Side-chain swaps in an antibody Fv against a single-stranded DNA-binding protein

The target was a single-stranded DNA-binding protein from Bacillales.

Target sequence: MDCLKLAIQEVENLNPGEMFLVKDLFKGYEWNRLAIGDRRSLGALFLHEVKYGELSGVIEIGIKSSANQQQYKKR

Starting Fv, numbered sequentially along each chain: VH: QVQLVQSGAEVKKPGASVKVSCKAFGYTEGYYSFHWVRQAPGQGLEWVGWIIFAVGLTKYAQKFQGRVTMTRDTSISTAYMELSRLRSDDTAVYYCARRVKNPDGKLTYVWGQGTMVTVSS VL: DIQMTQSPSSVSASVGDRVTIACRASQDTYGNLNWYQQRPGKAPQLLIYAASNRASGVPSRFSGSGSGTDFTLTINSLQPEDFATYYCQQYYQSTRTFGGGTKLEIK

Predicted structure:
């Protein structure tokens, strides 16, 4: 999935301590072009990379936002 | 159990290219990366790069940018590393390694047996 | 890239000794530090991940510690099979880097 690849690449531009949602890794117009089902799939795949993939140990899993979106933190 | 088997030893002349394969057996699911690490005779470990198998995203060490290409074939569970414009200081054992989460929840790496690449005139 | 410096480059020790090996990063790794053991003629094996967690099957005599830029691998009660070369590696950056290695030899 091309959007997962883009999200993983953008993590490298985050500074230590920055909090983010997956949508924050995209320009607004890029995010708005994604269908709702693609946004949901991206969220699940990104979480998998944080738990088990190359983002493990680099990205911390936070609590969900008030809008029920998974929050993350760059270490 | 995941096992990695690499292609056989290669002897190359300076200026040539080499392509090393790393086939995974004992499949596990997920977005696991394959790492390539080399070791020149009598020297330390040097990280060459990684590829995320499912999506093909790669990262390379700066010294290999422009000379290394990592690819994969998902249908045969195989990762590849190709190094071009070989020179004598590329002589090394090339390892592939894969990150694995064991049932005990702990991480480890499974390593291939290594592929000796010799570059000599 | 983050540079990794190991010290000493070699150490001689006897079975039963306690050995410490140091690793220093040129910048903070935020605990993203692995230790590997490599026996002669063999592929490396992961010993410690995330600075202090033992990998599967690693004996408790191996321990890792440290934070920020300074890390230590400790081997308590050295065994004959522990004579090997040890490498640290940072994985905070997507471009991983190894330390130069520390060769542990029998005295």

All structures and binding changes below came from computation, and none was measured.

The first variant combined VH L57N and VL Y30W. VH Leu57 had rested against target Lys5, Ile8 and Gln9, and VL Tyr30 against target Pro16 and Arg75. The binder bearing these swaps was predicted to underperform the starting design, which remained the reference (the best design so far). No reliable pose emerged, but a polar asparagine may have covered target Ile8 poorly.

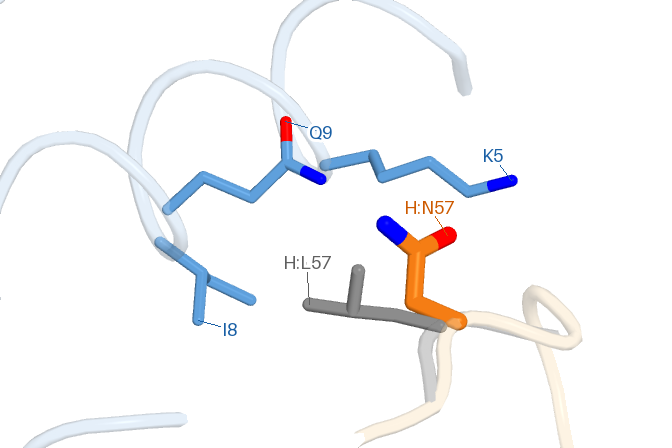
VH L57N overlaid on the reference pose near target Lys5, Ile8 and Gln9, with the old side chain gray, the new one orange and target residues blue. Each close-up shows one of several predicted models, with close polar atoms joined by dashes; a bond that most other predictions lack is treated as absent in the text.

Next came VH K101R and VL N32Y. VH Lys101 had leaned on target Tyr52, while VL Asn32 hydrogen-bonded to the backbone of target Gly57. Against the target, this variant performed far worse than the reference in the predictions. Its placement was too uncertain for contacts to explain why.

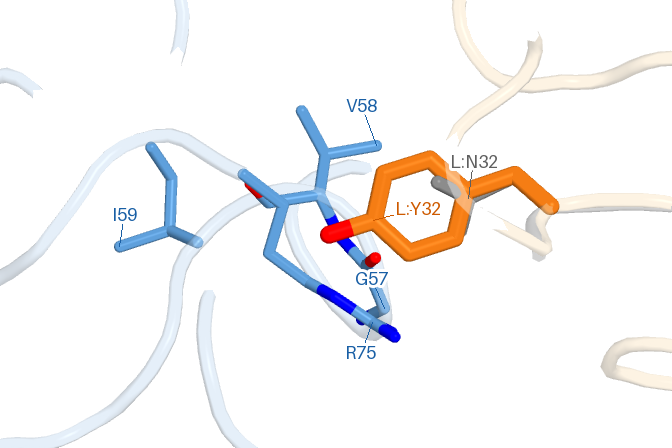
VL N32Y overlaid on the reference pose near target Gly57, Val58 and Arg75.

VH K101F and VL S94N replaced the same lysine and a serine that hydrogen-bonded to target Glu12. The calculations indicated that the pair disfavored complex formation relative to the reference. Again there was no dependable pose, and neither swap could be singled out.

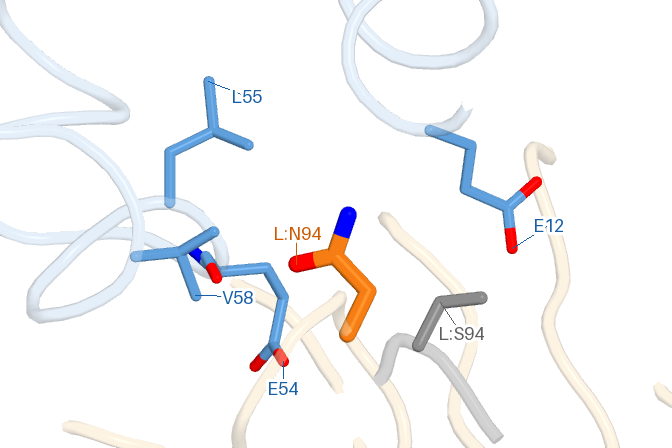
VL S94N with target Glu12, Glu54, Leu55 and Val58.

VL Q93T and VL S94M changed a glutamine with no lasting target contact and the serine bonded to target Glu12. Introducing them increased the predicted affinity, and both entered the reference. VL Thr93 made no stable contact either, but VL Met94 lay against target Val11, Glu12, Leu55 and Val58. Covering that largely hydrophobic patch probably outweighed the lost hydrogen bond, although the methionine was never tested alone.

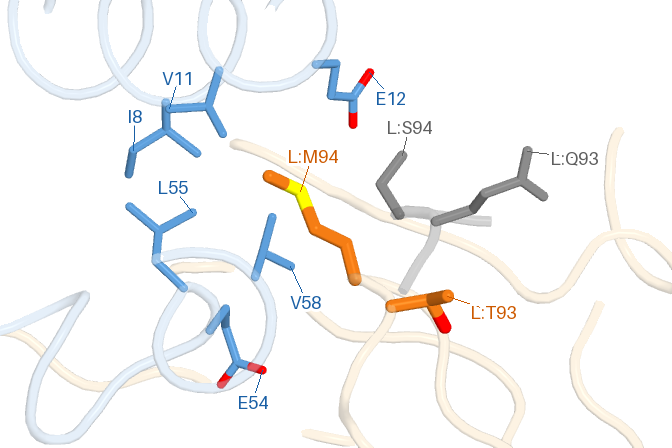
VL S94M and Q93T with target Val11, Glu12, Leu55 and Val58.

VH K101N was then paired with VL Y92D. VH Lys101 had touched and hydrogen-bonded to target Tyr52, and VL Tyr92 had contacted target Gly57 and Arg75. Under these swaps, the computed affinity fell below the reference. VL Asp92 formed a salt bridge with target Arg75, but VH Asn101 only grazed target Tyr52, and VL Asn32 shifted from target Gly57 to Ser56. The new polar contacts apparently did not repay the lost packing.

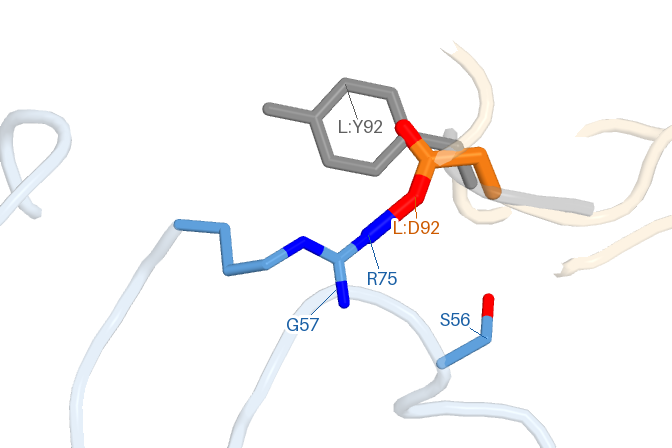
VL Y92D with target Ser56, Gly57 and Arg75.

VH V55I and VH K101Y altered a valine touching target Met1, Leu4 and Lys5, and the lysine beside target Tyr52. The binder bearing both outperformed the reference in the modelling and replaced it. VH Ile55 touched target Leu4 and Lys5, adding a hydrogen bond from its backbone to the latter, while VH Tyr101 settled against target Tyr52. Aromatic packing and a larger aliphatic group may both have helped, though the earlier variant containing VH Phe101 showed that a ring was no guarantee.

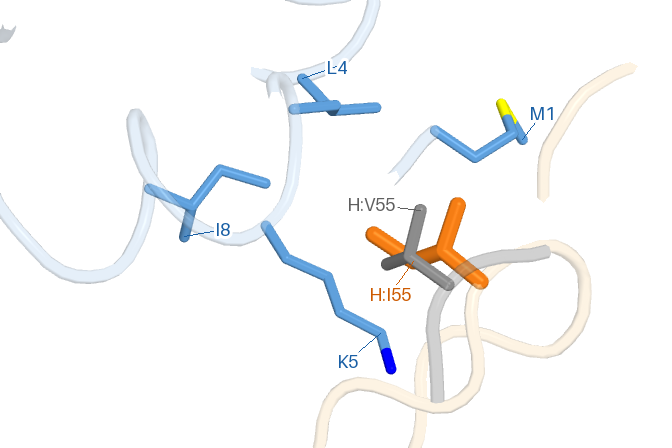
VH V55I with target Met1, Leu4, Lys5 and Ile8.

The following variant carried VH Y31S and VL N32Y. VH Tyr31 had covered target Leu45, and VL Asn32 had held the backbone of target Gly57. It was predicted to perform worse against the target than the reference. VH Ser31 hydrogen-bonded to target Glu49 and VL Tyr32 to target Arg75. Such bonds compete with water, and perhaps could not replace the hydrophobic contact and backbone bond given up.

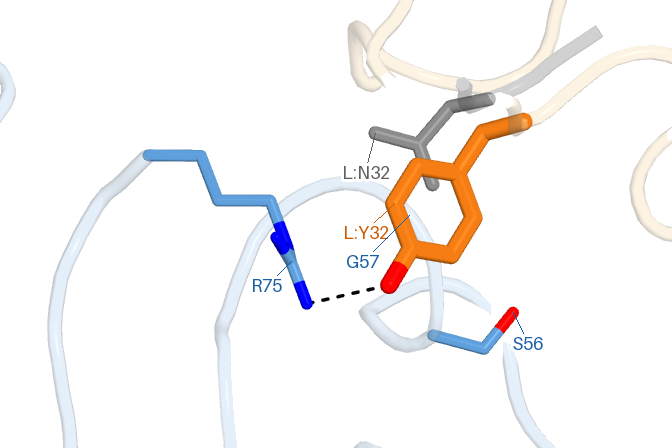
VL N32Y with target Ser56, Gly57 and Arg75.

VH Y31L and VH K59P replaced the tyrosine on target Leu45 and a lysine salt-bridged to target Glu12. By calculation, they strongly disfavored complex formation compared with the reference. VH Leu31 touched target Glu49, while VH Pro59 had no lasting partner. Proline was the likelier culprit, since it removed the charge pair and can distort a beta strand.

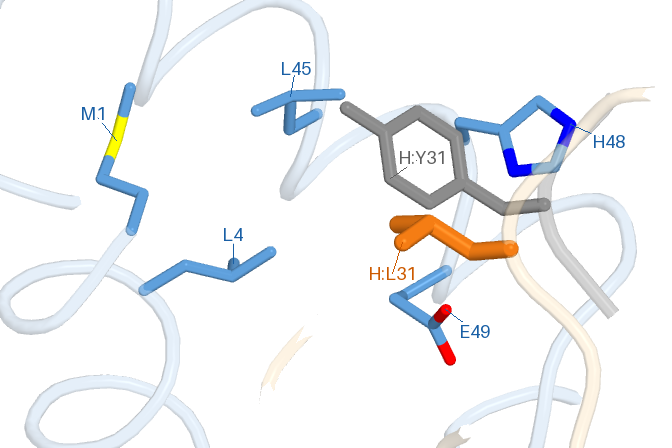
VH Y31L with target Leu4, Leu45, His48 and Glu49.

VL Y92A came alone, removing a ring that lay against target Arg75 and hydrogen-bonded to its backbone. Introducing it raised the predicted affinity, so the alanine joined the reference. VL Ala92 merely brushed target Gly57 and Val58, and VL Met94 traded target Ile8 for Leu55. The contacts did not readily explain the gain, though a smaller residue may have let the loop settle more comfortably.

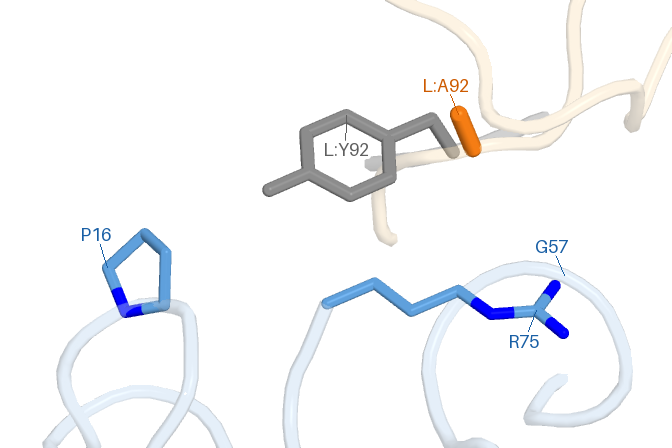
VL Y92A with target Pro16, Gly57 and Arg75.

VH L57D and VL R96Y changed the leucine on target Lys5, Ile8 and Gln9 and an arginine gripping both the side chain and backbone of target Glu54. Under this pair, the modelled affinity dropped far below the reference. No trustworthy pose resulted. Placing a charge beside target Ile8 and removing a countercharge from target Glu54 were both plausible causes.

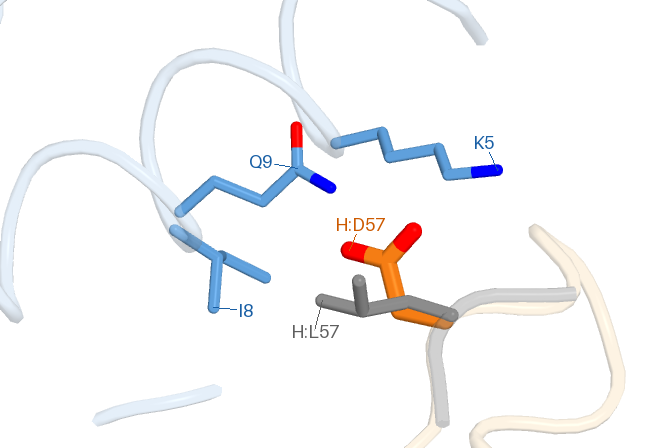
VH L57D overlaid on the reference pose near target Lys5, Ile8 and Gln9.

VH Y31L returned, now with VL Y91Q. VH Tyr31 had been touching target Leu4 and Leu45, and VL Tyr91 target Gly57. The binder bearing these swaps was predicted to perform about like the reference, so neither was kept. VH Leu31 preserved both hydrophobic contacts and added target Glu49, while VL Gln91 hydrogen-bonded to the backbone of target Ser56. Leucine thus seemed acceptable here, which pointed further toward the proline in the earlier pairing.

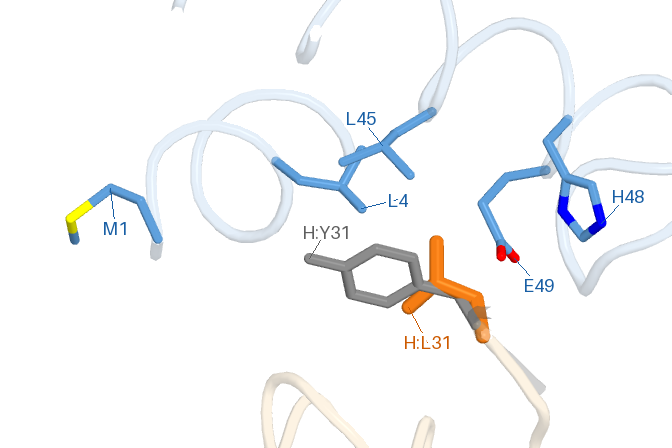
VH Y31L among target Met1, Leu4, Leu45, His48 and Glu49.

VH I52P and VH L57I both fell in CDR-H2. VH Ile52 had only skimmed target Ile8, Glu49 and Glu54, whereas VH Leu57 sat on target Lys5, Ile8 and Gln9. Against the target, the variant's computed performance was far worse than the reference's. It could not be placed reliably. Proline may have bent the loop, or the beta-branched isoleucine may have fitted the target helix poorly.

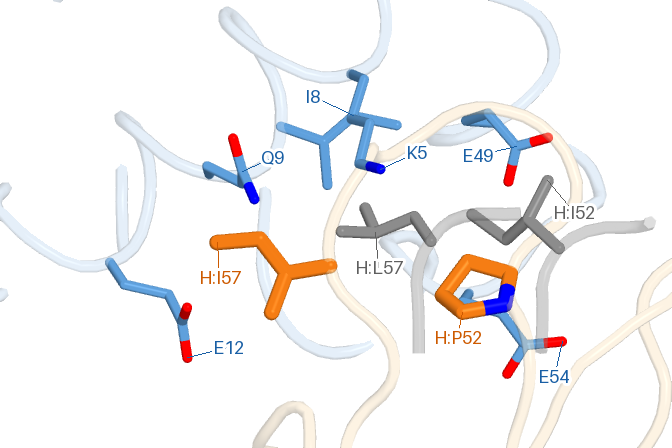
VH I52P and L57I overlaid on the reference pose near target Lys5, Ile8, Gln9 and Glu54.

VL N32D put a charge on a residue that by then hydrogen-bonded to target Arg75 and the backbone of target Gly57. The calculations indicated that it was roughly neutral toward complex formation, and the reference stood. VL Asp32 gained a salt bridge to the arginine but lost the backbone bond, as expected for a side chain that cannot donate one. The two effects probably cancelled.

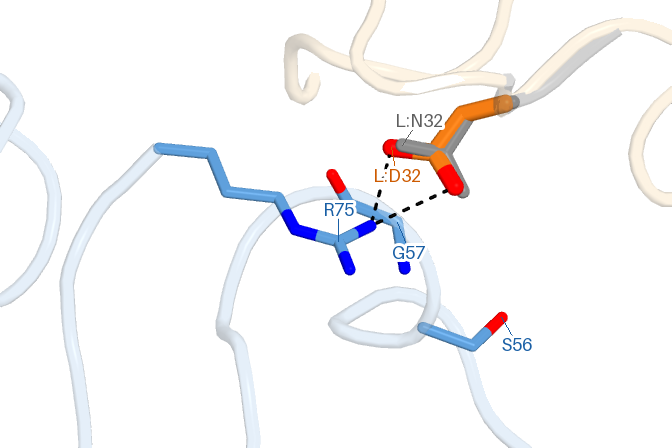
VL N32D with target Ser56, Gly57 and Arg75.

VH I52Y and VL R96K replaced the lightly engaged isoleucine and the arginine holding target Glu54. Introducing them lowered the predicted affinity relative to the reference. VH Tyr52 reached target Ile8 and hydrogen-bonded to target Glu49. VL Lys96 kept the salt bridge to target Glu54 but lost the backbone bond. Arginine's broad guanidinium group may have been needed to make both, or the tyrosine may have crowded the site.

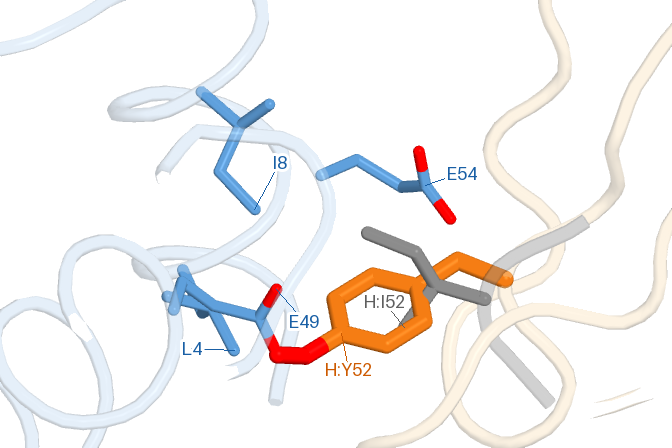
VH I52Y with target Leu4, Ile8, Glu49 and Glu54.

VH A54Y and VL G31E enlarged two small residues that had no persistent contact with the target. Under these swaps, the predicted affinity moved upward, and the variant became the reference. VH Tyr54 covered target Leu4 and Leu45 and hydrogen-bonded to target Glu49. VL Glu31 formed a salt bridge with target Arg75, and VH Arg99 gained one with target Glu54. Either swap could have been responsible, since each added complementary chemistry without sacrificing a contact.

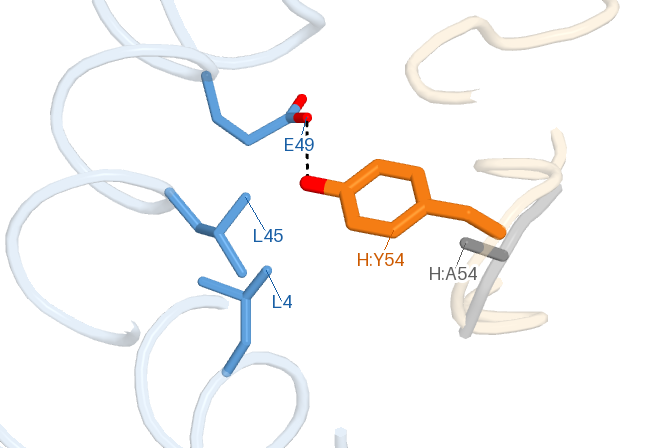
VH A54Y with target Leu4, Leu45 and Glu49.

VH Y54W and VL A92D changed that new tyrosine on target Leu4, Leu45 and Glu49, along with the alanine near target Gly57 and Val58. The calculations indicated that they strongly disfavored complex formation compared with the reference. VH Trp54 held no stable contact, VL Asp92 hardly reached the target, and VH Arg99 lost its salt bridge. The indole may have been too bulky, although VL Asp92 had now appeared in two losing variants and could have shared the blame.

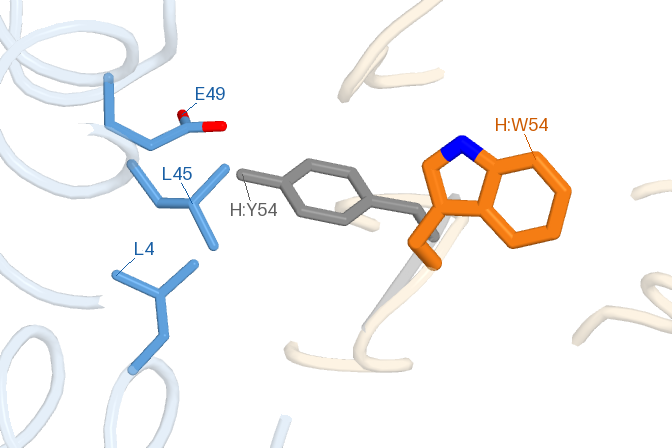
VH Y54W with target Leu4, Leu45 and Glu49.

VH I55N and VH L57W replaced the isoleucine on target Leu4 and Lys5 and the leucine on target Lys5, Ile8 and Gln9. The binder bearing them was predicted to underperform the reference by a wide margin. VH Trp57 kept the leucine's partners, but VH Asn55 touched target Asp2 instead, and VH Tyr54 lost its bond to target Glu49. Reduced hydrophobic cover and a displaced loop seemed likely explanations.

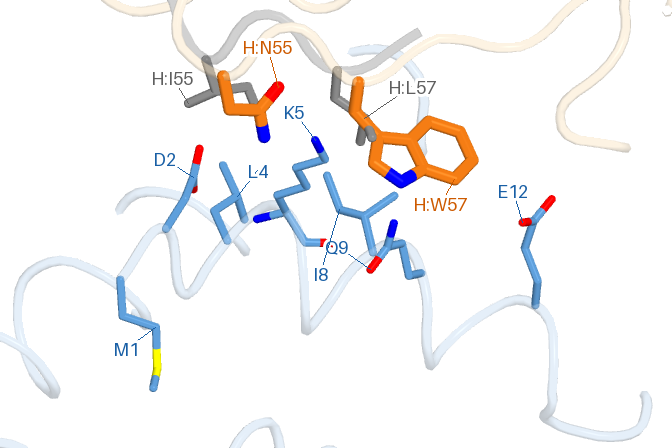
VH I55N and L57W with target Asp2, Leu4, Lys5, Ile8 and Gln9.

VH R99H was combined with VL A92N. VH Arg99 had bonded to the backbone of target Tyr52 and paired with target Glu54, while VL Ala92 grazed target Gly57 and Val58. In the predictions, this variant performed about on par with the reference and was not adopted. VH His99 retained the backbone bond without the salt bridge, and VL Asn92 stayed marginal. That bridge may have been dispensable because VL Arg96 already balanced the glutamate's charge.

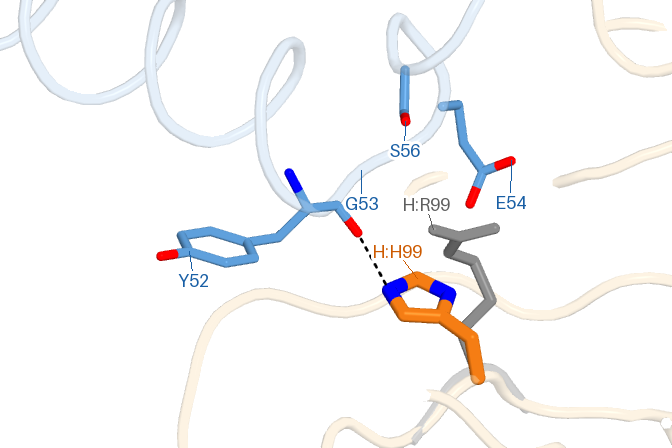
VH R99H with target Tyr52, Gly53, Glu54 and Ser56.

The best design overall carried VH A54Y, V55I and K101Y with VL G31E, Y92A, Q93T and S94M. It was predicted to bind far better than the starting Fv, with a confidently modelled interface.

Final sequence: VH: QVQLVQSGAEVKKPGASVKVSCKAFGYTEGYYSFHWVRQAPGQGLEWVGWIIFYIGLTKYAQKFQGRVTMTRDTSISTAYMELSRLRSDDTAVYYCARRVYNPDGKLTYVWGQGTMVTVSS VL: DIQMTQSPSSVSASVGDRVTIACRASQDTYENLNWYQQRPGKAPQLLIYAASNRASGVPSRFSGSGSGTDFTLTINSLQPEDFATYYCQQYATMTRTFGGGTKLEIK

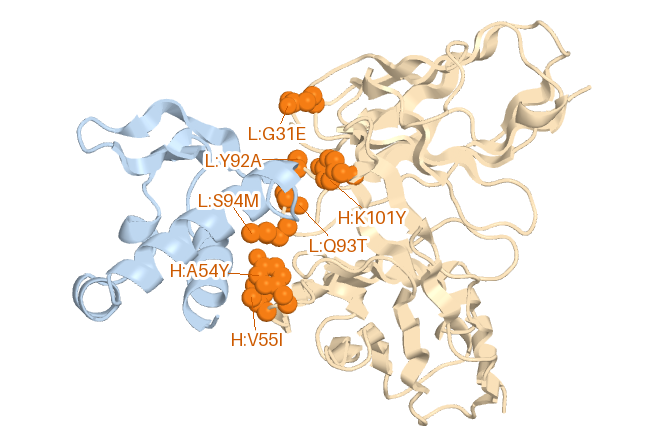
The whole final complex, with the target pale blue, the binder pale orange and side chains that differ from the start as orange spheres.

Taken together, the predictions favored a polar anchor flanked by hydrophobic contacts. Target Glu54 was the anchor, held by hydrogen bonds from VH Ser33 and His35 and salt bridges from VL Arg96 and the apparently more replaceable VH Arg99. On the target's helices, the favored residues were aliphatic side chains at VH 55 and 57 over target Leu4, Lys5 and Ile8, tyrosine at VH 54 spanning target Leu4, Leu45 and Glu49, tyrosine or leucine at VH 31, tyrosine at VH 101 against target Tyr52, and methionine at VL 94 by target Val11. Around these, VH Lys59 paired with target Glu12, VL Glu31 paired with target Arg75, and VL Asn32 held the backbone of target Gly57. At VL 92, a small alanine was preferred to tyrosine.

The predictions disfavored variants with proline at VH 52 or 59, polar residues at VH 55 or 57, tryptophan at VH 54, tyrosine at VL 32 or aspartate at VL 92, as well as every variant that replaced VH Leu57 or VL Arg96. Those swaps all came in pairs, so the warnings apply most firmly to the combinations tried.